The target is large ribosomal subunit protein uL10 from Dictyoglomus thermophilum.

Target sequence: MPKPEKVQKVEELYQKMLNANALIFTEFKGLSVADLTQLRGKIRPLNAEYRVVKNTLALLAIRKIYPDKDLEKFFVGPTAITYCYGDPFGVLKALVDYAKEHELLKFKGGIIEGEVYSADEVKELAKLPPKEVLLSQVVGAISAPLSSLVWSLKWPVNKLVWTLDAIAKEKEKISINQ

Starting binder sequence: SMREYIREYMRLVMPVAVPELRELVRREGKSPEVRDYVREAHGHFRFLYDRFLRRSAPGSERREFERNLREIERLGR

Structure prediction before any mutation:
Amino acid sequence: MPKPEKVQKVEELYQKMLNANALIFTEFKGLSVADLTQLRGKIRPLNAEYRVVKNTLALLAIRKIYPDKDLEKFFVGPTAITYCYGDPFGVLKALVDYAKEHELLKFKGGIIEGEVYSADEVKELAKLPPKEVLLSQVVGAISAPLSSLVWSLKWPVNKLVWTLDAIAKEKEKISINQ
Amino acid sequence: SMREYIREYMRLVMPVAVPELRELVRREGKSPEVRDYVREAHGHFRFLYDRFLRRSAPGSERREFERNLREIERLGR
């Protein structure tokens, strides 16, 4: 294998990582080309890029930027990197929403503003609205009730609606034992 | 900064979320689904508070966050 091809790939990865505000690591095994094309289409308007990477090359590149971080755990098994060049919270929400429809997309973790987060932590951060939306809603909250802000953010309201629907279905079933 | 953004989110959302969760529990009871929802909400706010705010927020704000976190935890028991 030509050594220059690997060097060029590492340099490409390094430049994308350097320019990104956040890196989100996911497992992509089992996703079709059509699935990945759909995902890329959903996040491209959010100033983000989704790329499948070779773990050894990605590790070489990321260690140039974060030499003191324990990142090897994210590069076990098939890995894709989402490069967030803008606001990461909108991208995280899009990824979490996509994963609900495509269970084969699994989070490994991420790096946001230079800090490392686990898979569970990135999922929790995905529940926050985009920074621009929150700032816009704060201005509106000065002029409107705070309950309107919560509804506009749709957290935990979307979960509430799902929970209430599940409860309604349970009430239609008669369970006498217990 | 991300810390300031999260502080503002918590300041605005928690005071509305607590009464909404309380009303949910009052109206629907503590089925497994309702408890799971409330526990998930508690975990979300607890993560944000512990990771970003516990050591940096002003004392009165910390006390309010902690009070609200305890109430959400109680609602999910």

All structures here are modelled, and each effect on binding is a computed judgement of the interface, not a measurement.

The first candidate carries H44F, and predicted binding is improved over the starting design. Binder H44, in helix 2, hydrogen-bonds to target E124 and lies against K127 and W155. In a shifted pose, F44 gives up the hydrogen bond and rests on target K127 and L128. A nonpolar ring probably suits the leucine and the lysine's hydrocarbon stem better than histidine does. This candidate becomes the reference.

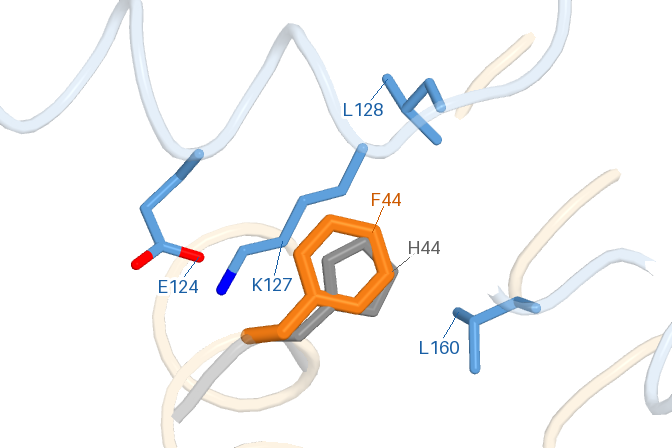
H44F near target E124, K127, L128 and L160, with the old binder overlaid on the new pose; old side chains are gray, new ones orange and target residues blue. Dashes in these pictures mark polar contacts in a single prediction; the text follows the consensus of the predictions, so the two can differ.

With M2L + L24E + E40K, predicted binding is essentially unchanged. The pose moves, and binder L2 keeps methionine's contact with target F89 and its backbone hydrogen bond to E113, but no longer reaches I112 or Y117. Binder K40 loses the salt bridge to target K127, while position 24 makes no stable contact either way. The lost contacts appear dispensable, unless opposing effects cancel. The reference stays.

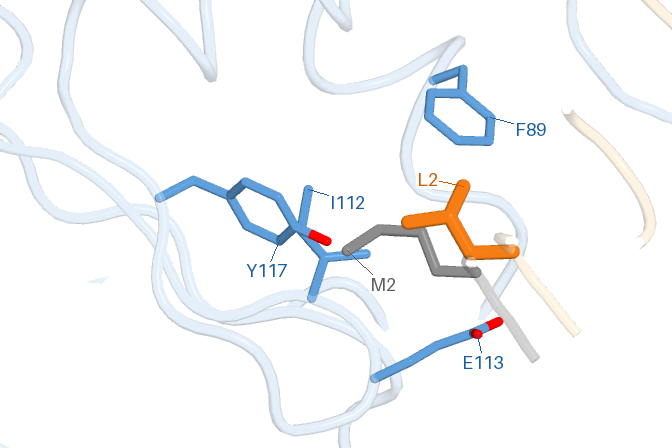
M2L beside target F89, I112, E113 and Y117.

I6T + E40K + F47L is expected to reduce affinity sharply, and the model cannot place this binder with confidence. In the reference, binder I6 touches target L128, E40 pairs with K127, and F47 covers E121, E124 and L125. Because E40K was tolerated in the previous combination, suspicion falls on the other two substitutions, both of which shrink a hydrophobic contact residue. The candidate is dropped.

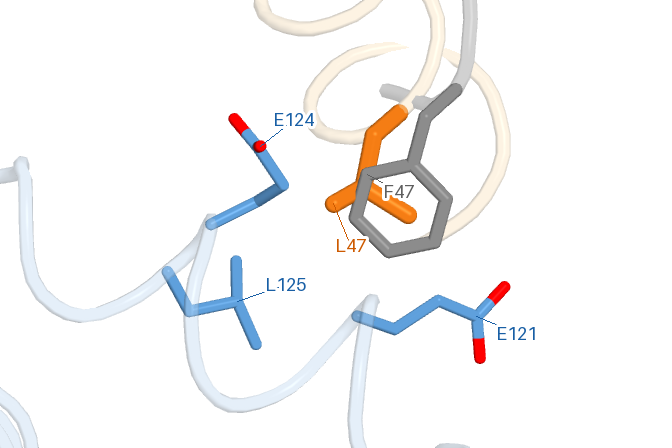
F47L with target E121, E124 and L125.

E8M + R11E is expected to enhance affinity. Neither original helix 1 residue holds a steady contact with the target. After a shift in pose, binder M8 lies against target L134 and L135, while E11 remains unengaged. Extending the hydrophobic face toward two leucines is a plausible explanation, although the charge reversal at position 11 may contribute. Both substitutions enter the reference.

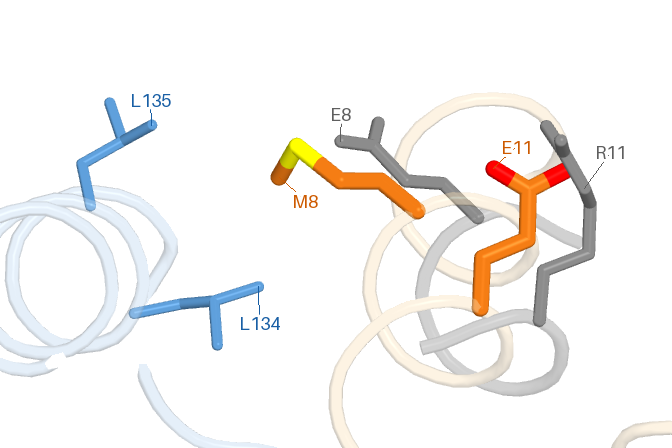
E8M + R11E, with target L134 and L135.

M14L + V18T + P19A leaves predicted binding about where it was. These helix 1 positions have no lasting target contact before or after. Elsewhere, binder Y37 gains a contact with target V157, to no evident benefit, and the reference is retained.

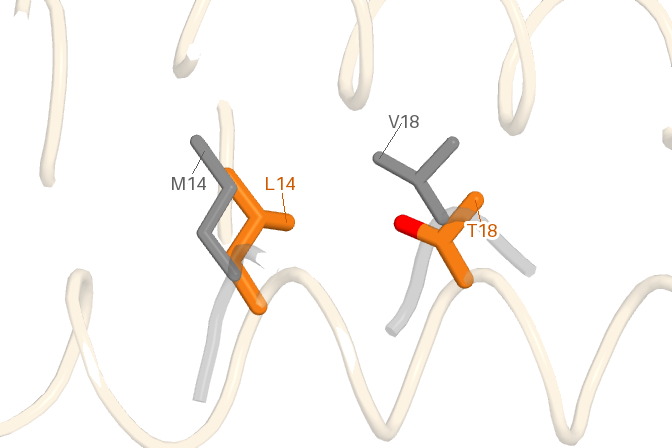
M14L + V18T, with no target residue near enough to show.

S31T likewise makes no appreciable difference to predicted binding. The pose shifts, but neither serine nor threonine in this binder loop engages the target. The substitution is not kept.

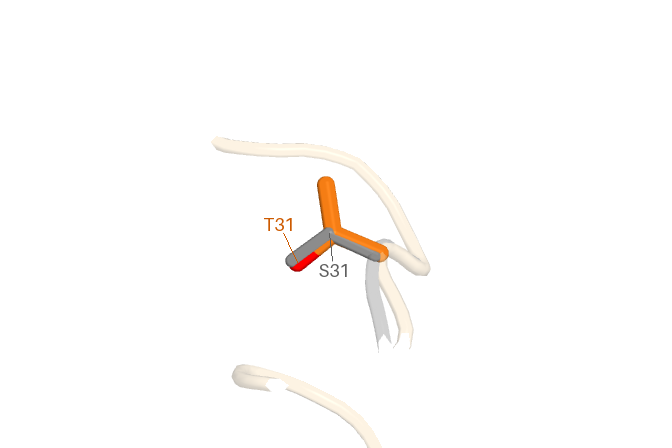
S31T, with the old binder overlaid on the new pose and no target residue within drawing range.

For Y5R + E20D + F47L, predicted binding is greatly reduced, and no reliable pose emerges. Binder Y5 normally sits among target F89, L128, K131 and L134 and hydrogen-bonds to the backbone of P129. Arginine would bring a positive charge into this largely nonpolar site, next to a lysine. Binder E20 has no steady contact to lose, but F47L again removes the ring over target L125, so the loss cannot be assigned to Y5R alone. The reference stands.

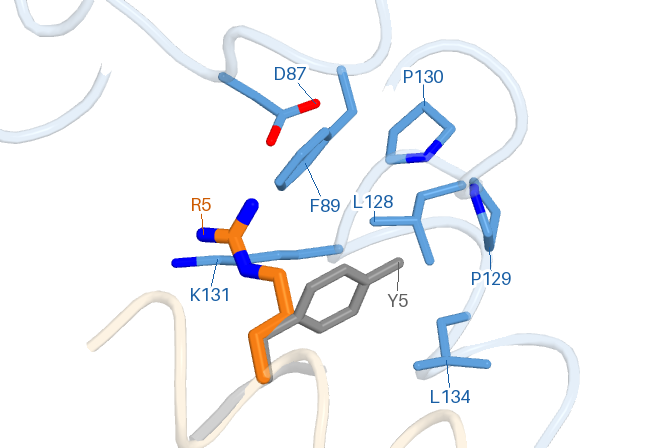
Y5R, overlaid on the earlier pose, among target residues including F89, L128, P129, K131 and L134.

Y9W + V16K is expected to hurt binding. Binder W9 touches the same target residues as the tyrosine: L128, P129 and L134. Binder K16, replacing an unengaged valine, hydrogen-bonds to the backbone of target I142 and A144 and lies against L149. The added contacts do not explain the decline; the bulkier ring or the cost of partly burying a lysine might, as might the accompanying shift in pose. Neither substitution is adopted.

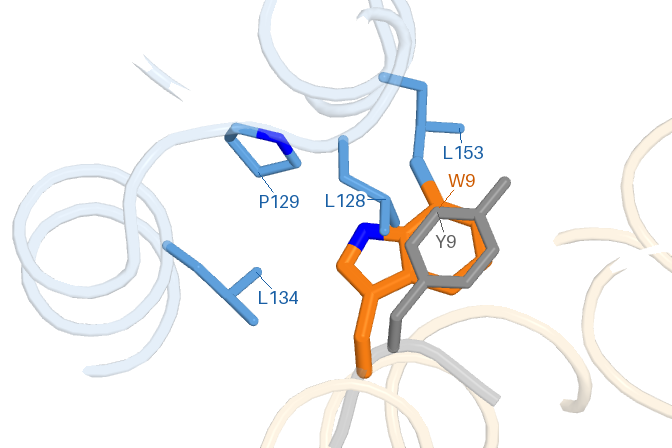
Y9W next to target L128, P129, L134 and L153.

Y9H + F47M brings a large fall in predicted binding and leaves the pose uncertain. Histidine offers a smaller, more polar ring to target L128, P129 and L134, and methionine replaces the flat face of binder F47 with a flexible chain. Either could loosen the packing, and the candidate is set aside.

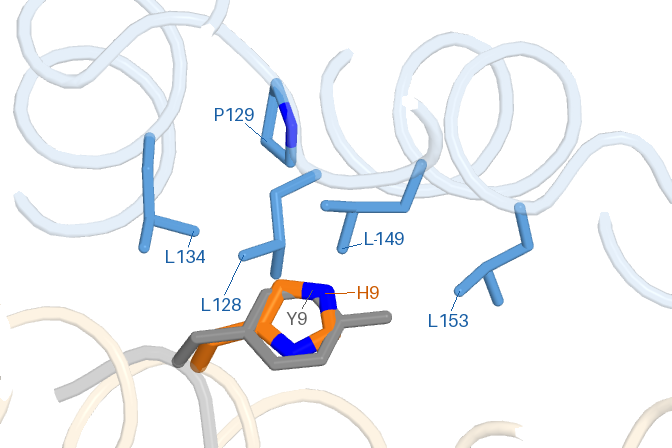
Y9H with target L128, P129, L134, L149 and L153.

With M14L alone, predicted binding is effectively unchanged. Although the pose moves, binder position 14 stays out of the interface, consistent with the earlier combination. The reference keeps its methionine.

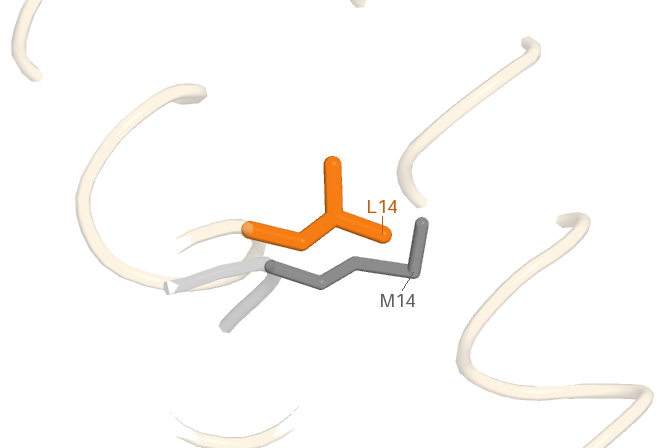
M14L, with no target residue close enough to appear.

V18T + P19A is also expected neither to help nor to hurt. Alanine generally suits a helix better than proline, but neither binder position gains a target contact, and the pair is not carried forward.

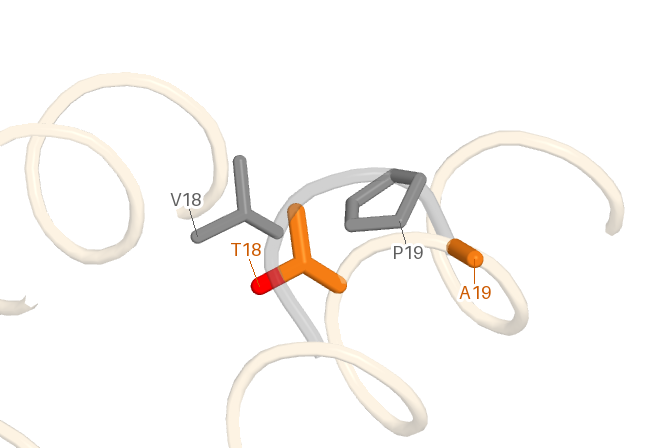
V18T + P19A, with no target residue in drawing range.

V16I + F45L + L48F is expected to hurt binding severely. Binder positions 16 and 45 lack steady contacts before and after, while F48 adds target L125 to the L128 contact that leucine made. The pose shifts, and binder R3 and R51 form salt bridges with target E115. These gains do not account for the result. Exchanging large and small side chains may disturb how helix 2 packs, but no single substitution can be blamed. The reference is unaltered.

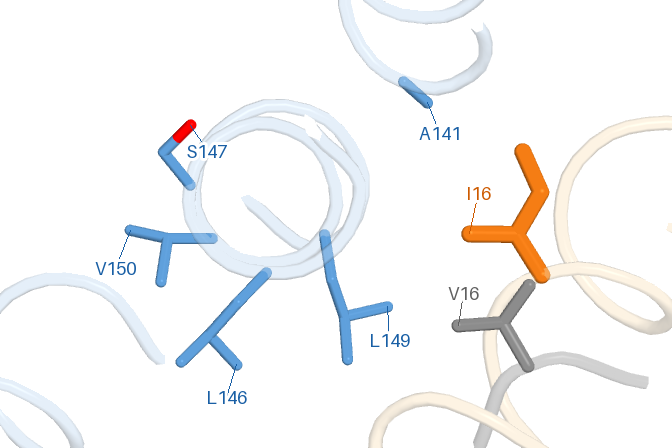
V16I near target A141, L146, S147, L149 and V150.

Predicted binding is improved by P19A + S31T + G59A. The binder positions lie in helix 1, a loop and helix 3, and none touches the target steadily, so their contacts offer no explanation. Replacing proline and glycine with alanine may steady the helices and favor the shifted pose. P19A and S31T appeared in neutral candidates earlier, but G59A has not been tried alone, so the credit belongs to the set. This is the new reference.

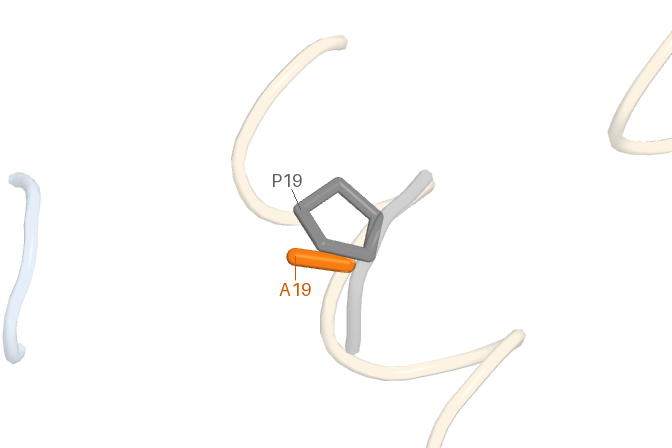
P19A, with the old binder overlaid on the new pose and no target residue nearby to draw.

L21F + E33Q is expected to reduce affinity. Binder L21 only grazes target L146, whereas F21 settles against W155 in an altered pose. Binder Q33 loses the glutamate's faint contact with that same tryptophan. The new aromatic contact may come at the expense of a better overall fit, though the cause is unresolved. Both substitutions are discarded.

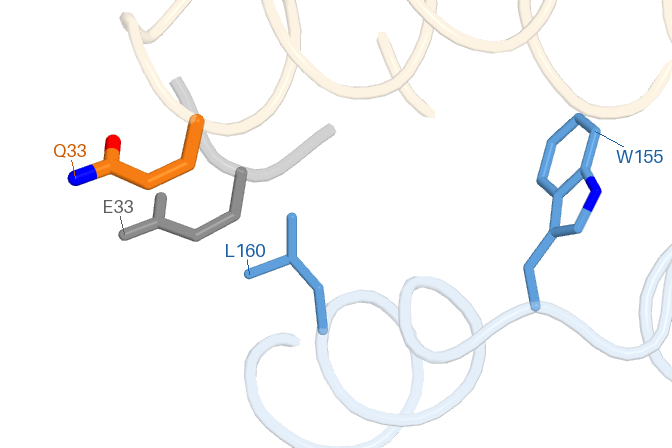
E33Q near target W155 and L160.

With F45S + F47Y, predicted binding is strongly reduced. Binder Y47 preserves the contacts with target E121, E124 and L125 and adds a hydrogen bond to E121. Binder S45 loses only a marginal contact with target V150, yet the pose shifts. Removing the large side chain at 45 may undermine the binder's own packing, or the hydroxyl at 47 may fit poorly despite its hydrogen bond. The reference keeps both phenylalanines.

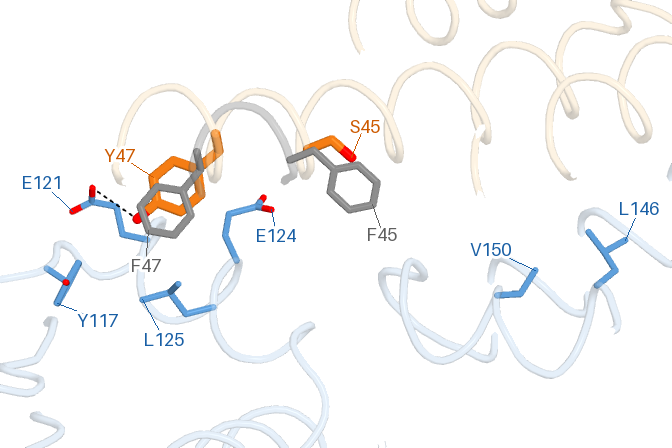
F45S + F47Y with target Y117, E121, E124, L125, L146 and V150.

M2N on its own is expected to reduce affinity greatly. Binder N2 still meets target F89 and adds hydrogen bonds to E113 and K131, but loses I112 and Y117. The pose shifts, bringing binder V16 against target S147. Leucine lost the same two contacts in a neutral candidate, so the likelier problem is placing a polar amide at a hydrophobic site. M2 stays.

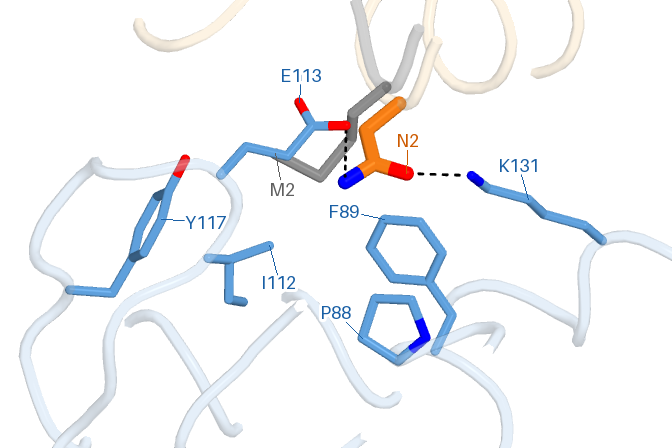
M2N among target P88, F89, I112, E113, Y117 and K131.

F47K lowers predicted binding drastically, leaving no dependable pose. Lysine might seem a good partner for target E121 and E124, but binder F47 appears to use their hydrocarbon portions, together with L125, as a packing surface. This single substitution shows that position 47 matters in the model, and it is not retained.

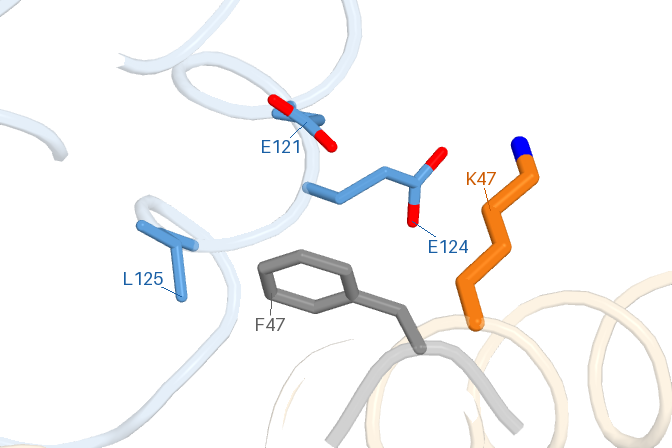
F47K beside target E121, E124 and L125.

The best design overall combines E8M + R11E + P19A + S31T + H44F + G59A. Its interface is modelled with confidence, and its predicted binding is far better than that of the starting design.

Final binder sequence: SMREYIRMYMELVMPVAVAELRELVRREGKTPEVRDYVREAHGFFRFLYDRFLRRSAPASERREFERNLREIERLGR

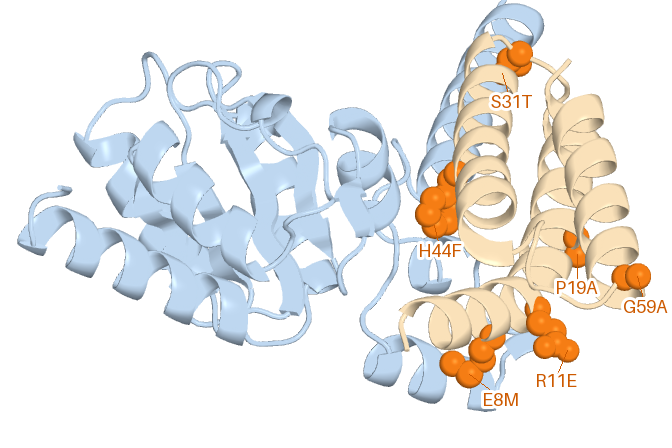
The whole final complex, with the target pale blue, the binder pale orange and the side chains that differ from the start as orange spheres.

The predictions favor a broad hydrophobic face built from binder helices 1 and 2. In helix 2, they favor phenylalanine at 44, against target K127 and L128, and at 47, across E121, E124 and L125. Every candidate that replaces F47 is predicted to bind far worse, although only lysine was tried alone. In helix 1, they favor a nonpolar residue at 2, beside target F89, and methionine at 8, by L135, the latter tested only with R11E. Binder Y5 and Y9 are best left in place, since their rings cover target L128 and L134 and, in the final model, both residues hydrogen-bond to the target backbone. Binder I6, F45 and L48 are also worth preserving, on evidence from combinations only.

Away from the interface, the predictions tolerate modest substitutions and favor the set that includes helix-forming alanines at binder positions 19 and 59. They disfavor asparagine at 2 and lysine at 47, and they caution against trading hydrophobic fit for extra hydrogen bonds or salt bridges, which repeatedly appear in candidates with weaker predicted binding.